A phenylalanine on the surface of a helix, with a methionine one turn away and charged residues nearby, marks this site on the target, a phosphohydrolase from Gammaproteobacteria.

The target sequence is: MTWILTNRGIRFDLLEPTAEMVHPNDIAFSLARLCRFNGHTSKHYSVAEHSYRVHELVEPEHHLHALLHDATEAYIGDMTRPLKLAMRGYAQDMAVDDVYGQVEQRIWLAICERFDLEPELPDQVKEADMYMLAVERRDLMPAHPDAWDCIQGVELPAWHIKPWSAEEARDSYFQRLMSLLTTTHRARAQA

The starting design, a 92-residue minibinder, is: GKIKKKDIKEIKKLAKKLAKREYDDDDLDSLKPYILENPDELIERVKNGEATIKDVHIELIYALVDFIFDHPSEVDEEVFKLFLLLMSLTSQ

Folding the sequences together gives this model.
């Protein structure tokens, strides 16, 4: 069985996803219940809250990309960066395709089609994502002497993350998502 | 979803009554059919002060978006105006 049943009762096909299978309620509800870092943070810290915070760090024209940059995880879960890298490495060693990356990309394209979003993620969003990773490590993970290479040299802010509840994250994420979708839709309809 | 096209005018009326604080328990109970999850629990929490009118407006947005995405051919100016109203009521 290669489909999942979503919260809104949609049969979501993981291998052949389509835009009409994508529902913003499912994304917001799922991402708010998914813990970052495989749940090892000091408190509940959701993918929805992460995405919201990343979107706050980019220019307005990139807000929708930033808010949705991890939306595939509503359907395939939040696979940690070390695990993704390990799987990619095994695929390279065996001279086979990165199957996980292909599944994720197909879902991303369906999401992009649903919300009329260009699939290429802006560099500013990627930079904000890595910046938030550094802040999240400082504020939410236990202290450890070994560095994470991907976040070396990041200058951390004076403020600290105070994690939202799942409900707070869901409501904030959903409200912002619908605001951005409404604004984008009206602008294009009037242009 | 639980919202039907014929319900749009009634939902708009009730949402405005809630925003103006000009509602009673019957008005709150009238919204239960439209709320996607745990309508009885949410409405009871509002009646006893454990949840707010904003929480109800947020749930109506979830329900209306569910309608918009499930029934795109029925989405007209009336539906869109209700969506904008609810978004405005919850952004304050």
């Amino acid at each position: 069985m290669t489909w999942i049943l979503t919260n809104r009762g949609i049969r979501f096909d993981l291998l052949e996803p389509t835009a009409e299978m994508v529902h913003p309620n499912d994304i917001a509800f799922s991402l708010a219940r998914l813990c970052r870092f495989n749940g090892h943070t000091s408190k509940h810290y959701s993918v929805a809250e992460h995405s919201y915070r990343v979107h706050e760090l980019v220019e307005p024209e990139h807000h929708l990309h930033a808010l949705l940059h991890d939306a595939t995880e509503a359907y395939i879960g939040d696979m940690t960066r070390p695990l993704k890298l390990a799987m990619r490495g095994y695929a390279q060693d065996m001279a086979v395709d990165d199957v996980y990356g292909q599944v994720e990309q197909r879902i991303w394209l369906a999401i992009c089609e649903r919300f009329d979003l260009e699939p290429e993620l802006p560099d500013q969003v990627k930079e904000a994502d890595m910046y938030m990773l550094a802040v999240e490590r400082r504020d939410l993970m236990p202290a450890h002497p070994d560095a994470w290479d991907c976040i070396q040299g990041v200058e951390l802010p004076a403020w600290h993350i105070k994690p939202w509840s799942a409900e707070e994250a869901r409501d904030s994420y959903f409200q912002r998502l619908m605001s951005l979708l409404t604004t984008t839709h009206r602008a294009r309809a009037q242009a | 979803g639980k919202i039907k096209k014929k319900d749009i005018k009634e939902i708009k009326k009730l949402a405005k009554k809630l925003a103006k604080r000009e509602y009673d328990d019957d008005d709150l109970d009238s919204l239960k059919p439209y709320i996607l999850e745990n309508p009885d629990e949410l409405i009871e929490r509002v009646k006893n002060g454990e949840a707010t009118i904003k929480d109800v407006h947020i749930e109506l947005i979830y329900a209306l978006v569910d309608f918009i995405f499930d029934h795109p051919s029925e989405v007209d100016e009336e539906v869109f105006k209700l969506f904008l109203l609810l978004m405005s009521l919850t952004s304050q």

All structures and effects here are model predictions, plausible but untested by experiment.

The binder's fourth helix lies across that pair, the target's Phe174 and Met178. Its fifth helix follows the target's Gln175 to Arg186, and a binder loop reaches the target's Arg8. Each binder mutant is compared with the reference, the best design so far.

## Position 61

What does I61L do in the fourth helix? It is expected to help greatly, and the mutant becomes the reference. Both isomers rest against the target's Phe174, and the binder's Met87 gains a backbone hydrogen bond to the target's Gln175. These contacts hardly explain so large an effect. Leucine, which branches farther from the backbone, may suit the helix better.

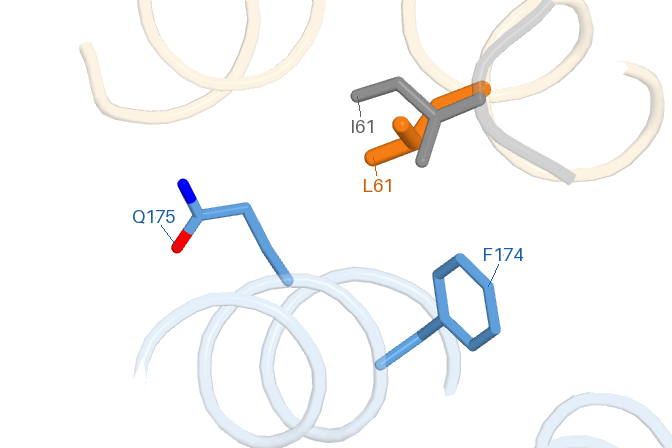
I61L, with the old side chain in gray, the new one in orange, and the target's Phe174 and Gln175 in blue. In every panel, a dashed line is a polar contact in that particular model; the text goes by what most predictions agree on, which may be fewer bonds.

## Position 62

Does the larger ring of Y62W matter? It is expected to make little difference, so Tyr62 stays. Tyrosine lies against the target's Phe29, Arg170 and Phe174 and hydrogen-bonds to Arg170 and Asp171. Tryptophan gives up those bonds but keeps the packing, extending it to the target's Asn25 and Ala28. The broader surface plausibly offsets the polar losses.

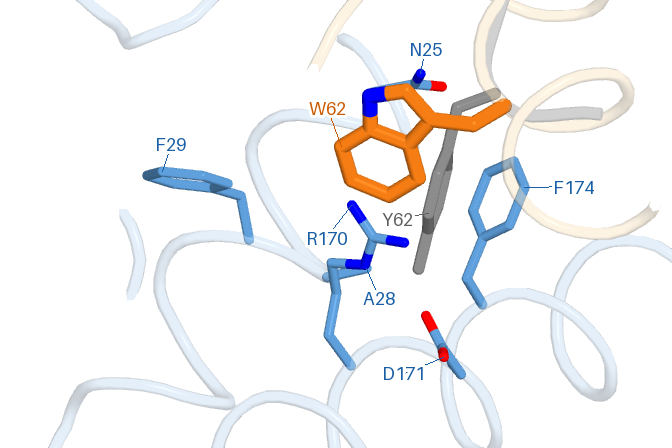
Y62W among the target's Asn25, Ala28, Phe29, Arg170, Asp171 and Phe174.

## Positions 61, 83 and 90

How does L61I+F83Y+T90H fare? This combination is expected to hurt badly. The binder cannot be placed reliably, leaving no new contacts to inspect. The mutant undoes the favorable leucine, adds a hydroxyl to a ring that touches the target's Met178 and Thr182, and enlarges the residue beside the target's Gln175. The reversal probably contributes, but the effects cannot be separated.

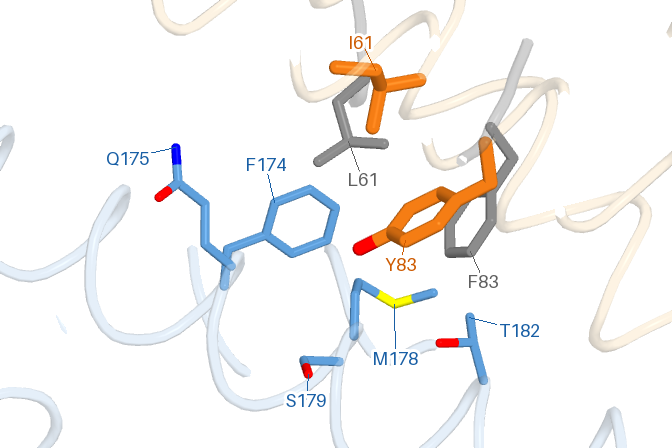
L61I+F83Y with the target's Phe174, Gln175, Met178, Ser179 and Thr182.

## Isoleucine at 62

What happens when Y62I removes the ring? The mutation is expected to hurt. Isoleucine keeps the backbone hydrogen bond to the target's Asn25 and still meets Phe174, but loses Phe29, Arg170 and Asp171. Since tryptophan manages without tyrosine's bonds to the last two, the likely problem is losing those bonds and the broad packing together.

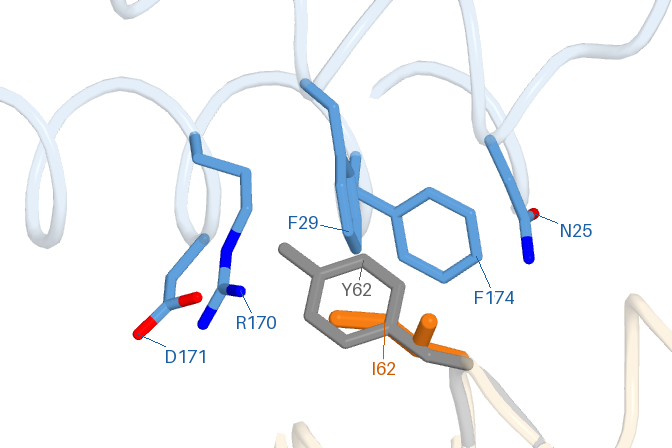
Y62I with the target's Asn25, Phe29, Arg170, Asp171 and Phe174.

## Position 90

T90V trades a hydroxyl for a methyl in the fifth helix; with what result? It is expected to hurt. Threonine only grazes the target's Gln175 in the reference. Valine makes fuller contact, but the binder's Met87 loses both its packing and its backbone hydrogen bond to that glutamine. A small polar neighbor may suit the amide better.

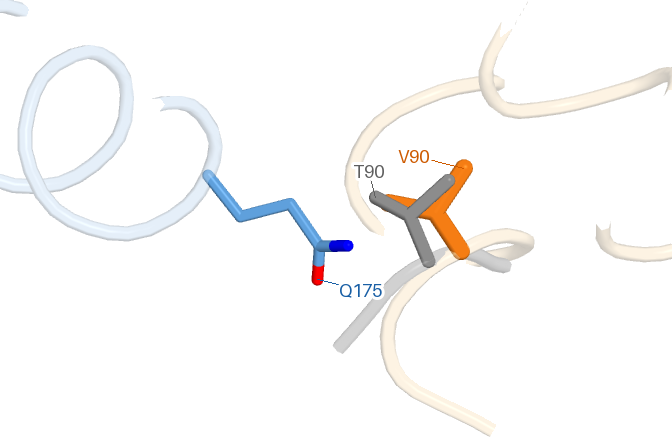
T90V beside the target's Gln175.

## Position 83

What follows from F83V? This mutation is expected to hurt severely. Phenylalanine covers the target's Met178 and Thr182, while the valine mutant yields no dependable bound arrangement. Both side chains are hydrophobic, so the ring's reach and area probably matter for seating the fifth helix.

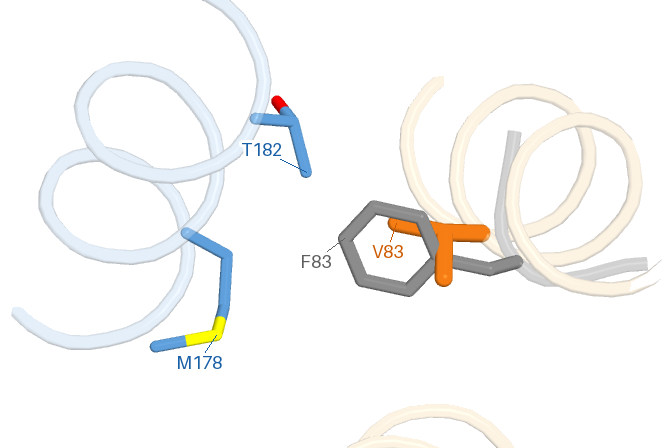
F83V with the target's Met178 and Thr182.

## Position 87

And M87V, one turn along the same helix? It is expected to help a great deal, and Val87 joins the reference. Methionine contacts the target's Gln175, Met178 and Ser179. Valine keeps the backbone bond to Gln175 and shifts its packing to Met178, Ser179 and Thr182.

The fourth helix gains too: the binder's Ile58, Leu61 and Val65 now reach the target's Gln175, Met178 and Pro24, respectively. A compact side chain seems to let both helices settle closer, although salt bridges to the target's Arg33 and Arg170 are lost.

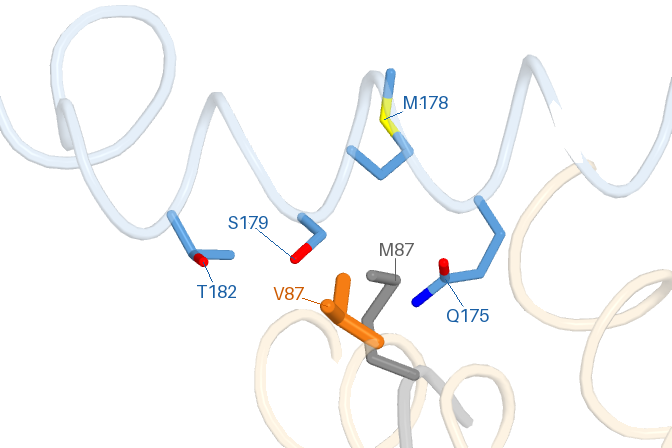
M87V with the target's Gln175, Met178, Ser179 and Thr182.

## Position 65

How does the interface respond to V65D? The change is expected to hurt greatly. Valine sits among the target's Pro24, Phe174 and Met178, all nonpolar. Aspartate retains only the last two, and the binder's Tyr62 loses its backbone bond to the target's Asn25. The likely cost is stripping water from a carboxylate without giving it a polar partner.

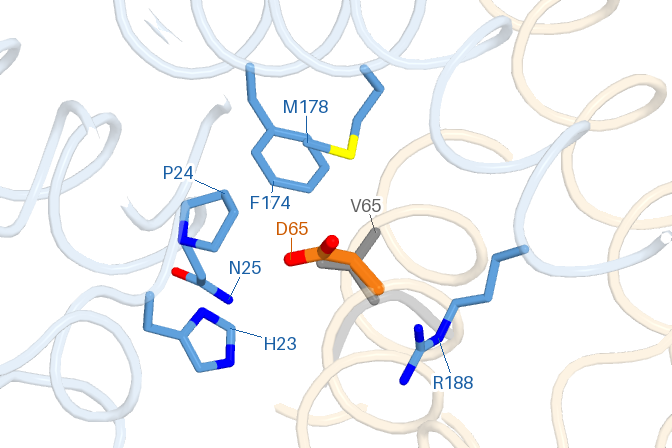
V65D near the target's Pro24, Asn25, Phe174 and Met178.

## Positions 58, 62 and 80

What is the joint effect of I58R+Y62F+F80W? Together they are expected to hurt substantially. Arginine keeps isoleucine's contact with the target's Asp171, without forming a salt bridge, and loses Gln175. Phenylalanine lacks the hydroxyl that bonds to the target's Arg170 and Asp171. Tryptophan finds no lasting partner, whereas Phe80 touches the target's Arg188. Each mutation loses something, so none can take the blame alone.

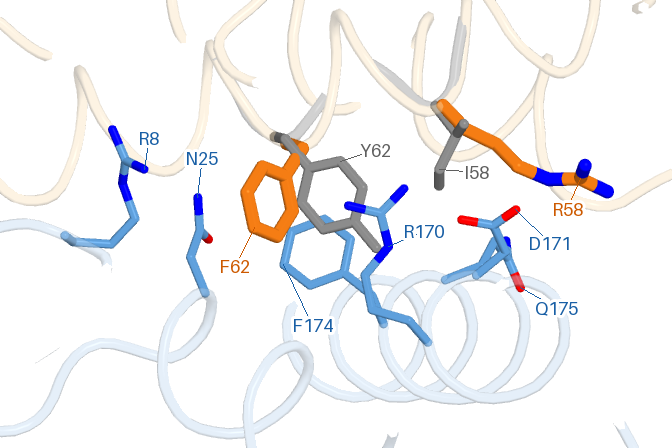
I58R+Y62F with the target's Asn25, Arg170, Asp171, Phe174 and Gln175.

## Position 36

What does L36S do in the binder's loop? Serine is expected to hurt. Leucine leans on the target's Arg8, which serine scarcely reaches, and the binder's Val65 and Phe69 lose the target's Pro24 and Val22, respectively. Arginine has a hydrocarbon stem as well as a charge, and covering it may steady this side of the interface.

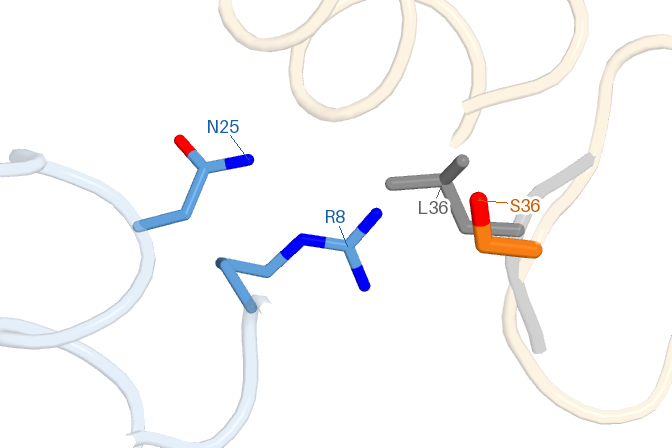
L36S near the target's Arg8 and Asn25.

## Position 66

D66E keeps the charge and adds a methylene; how does it compare? The longer acid is expected to hurt. Both form a salt bridge with the target's Arg8, but only aspartate also hydrogen-bonds to His23. The binder's Val65 slips from the target's Pro24 as well. Aspartate's length appears to let it serve both partners at once.

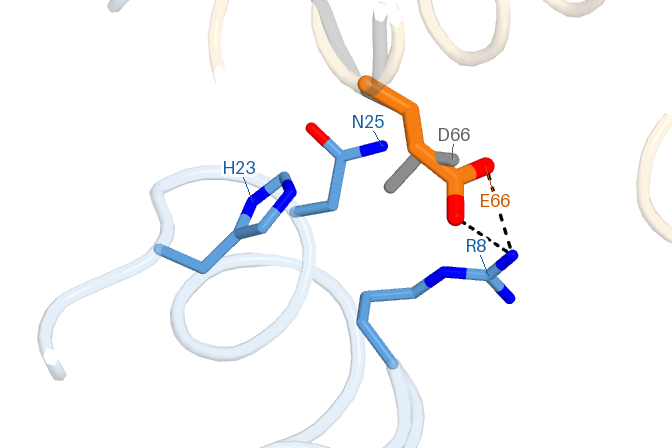
D66E with the target's Arg8, His23 and Asn25.

## Alanine at 61

Where does L61A leave the design? It is expected to hurt heavily. Leucine spans the target's Phe174 and Met178, while alanine touches only Met178, and the binder's Val87 loses the target's Thr182. Alanine favors helices, so helix preference alone cannot explain this position. With the isoleucine result, this suggests that both leucine's size and its shape count.

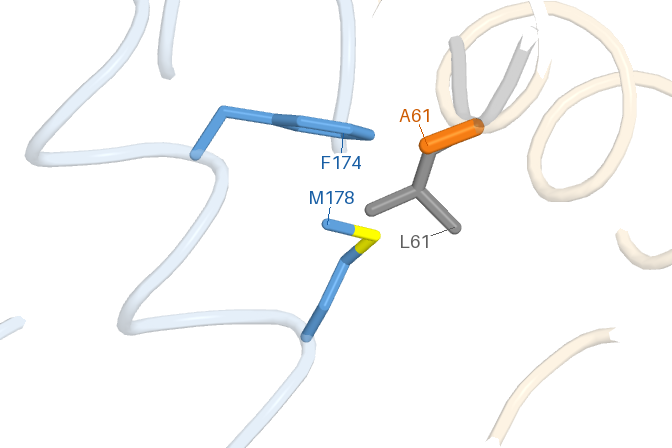
L61A with the target's Phe174 and Met178.

## Position 69

What about F69A, farther along the fourth helix? This mutation is expected to hurt sharply. The ring contacts the target's Ile10, Glu20, Val22 and His23. Alanine meets the target's Pro24 instead, and the binder adopts a different pose. The large side chain probably anchors this end of the helix.

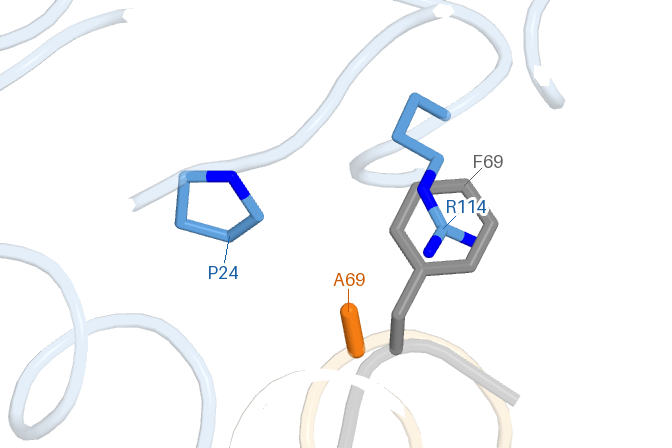
F69A near the target's Pro24 and Arg114, with the old binder laid onto the new pose.

## Positions 21, 55 and 80

How does R21G+D55K+F80Y compare? The set is expected to help, and all three mutations enter the reference. The binder's Asp55 sits near the like charge of the target's Asp171, whereas lysine forms salt bridges with the target's Glu167 and Asp171, despite nearby Arg170. The binder's Glu59 also regains its bridge to that arginine.

Position 21 has no persistent target contact either way, and Tyr80 exchanges packing against the target's Arg188 for glancing contact with Thr182, Arg186 and Gln190. The charge reversal is a plausible explanation, but no mutant isolates it.

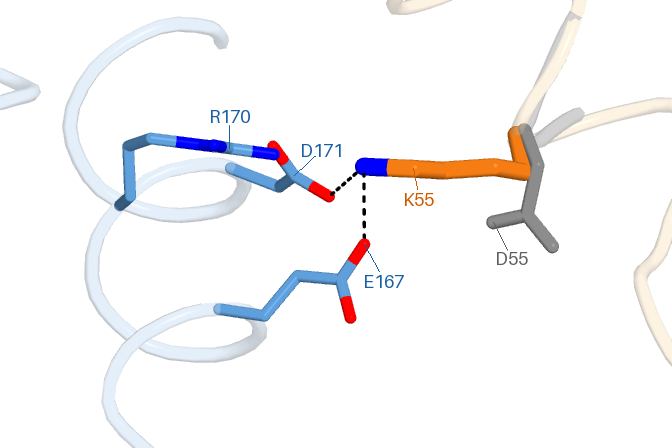
D55K with the target's Glu167, Arg170 and Asp171.

## Tyrosine at 87

What does V87Y bring? It is expected to hurt greatly. Tyrosine hydrogen-bonds to the target's Ser179 and lies against Gln175, but abandons Met178 and Thr182. The binder's Leu61, Val65 and Leu84 lose contacts too. As with methionine, a large residue here seems to prop the binder away from the surface.

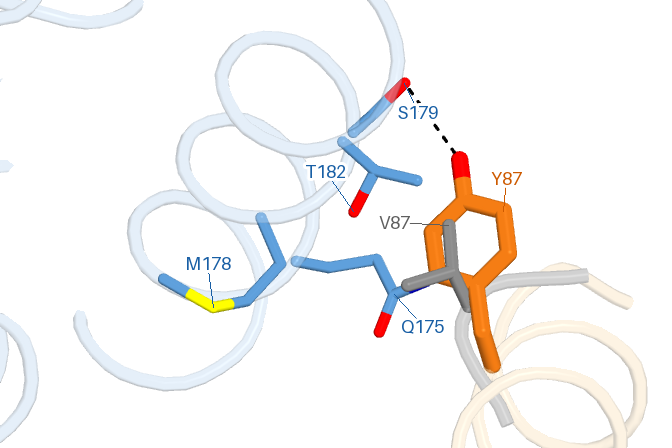
V87Y with the target's Gln175, Met178, Ser179 and Thr182.

## Position 37

What is the effect of E37T in the loop? It is expected to leave things about the same, and Glu37 is kept. Glutamate hydrogen-bonds to the target's Asn7 and touches Phe29, while threonine holds no stable contact. Those interactions apparently add little, perhaps because water competes well for the hydrogen bond.

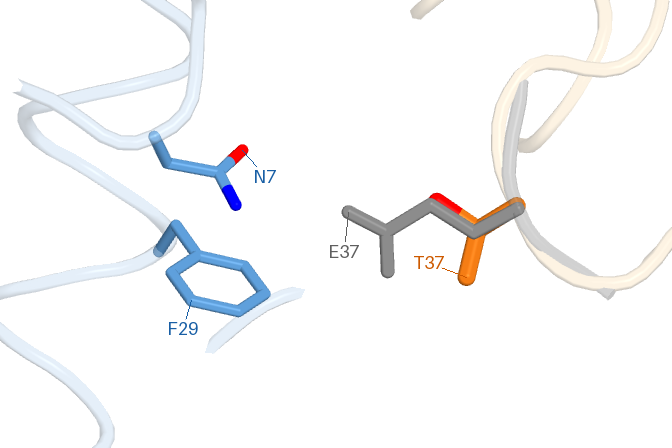
E37T near the target's Asn7 and Phe29.

## What the target wants

The best design carries R21G+D55K+I61L+F80Y+M87V. It is predicted to be far better than the start, with a confidently modelled interface.

Its sequence is: GKIKKKDIKEIKKLAKKLAKGEYDDDDLDSLKPYILENPDELIERVKNGEATIKKVHIELLYALVDFIFDHPSEVDEEVYKLFLLLVSLTSQ

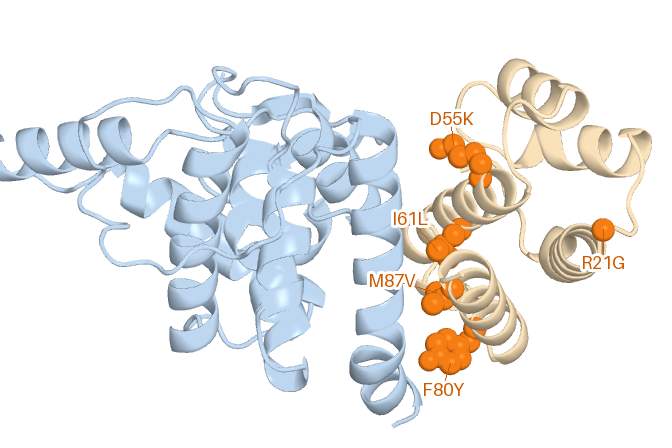
The final complex, with the target in pale blue, the binder in pale orange, and side chains that differ from the start as orange spheres.

The predictions favor a closely fitted hydrophobic core over the target's Phe174, Met178 and Pro24: leucine at binder position 61, nonpolar valine at 65 and compact valine at 87. Phenylalanines at 69 and 83 flank it, and position 62 takes a broad aromatic, either tyrosine or tryptophan.

Around that core, they favor the binder's Leu36 against the target's Arg8, its Asp66 between the target's Arg8 and His23, and its Thr90 beside the target's Gln175. Lysine at 55 complements the target's Glu167 and Asp171, though its support comes from a combined mutant. Position 37 appears tolerant.

They disfavor a charge at 65, bulk at 87, and smaller side chains at 36, 61, 62, 69 or 83. An added contact is predicted to be a poor trade when it costs neighboring residues their fit.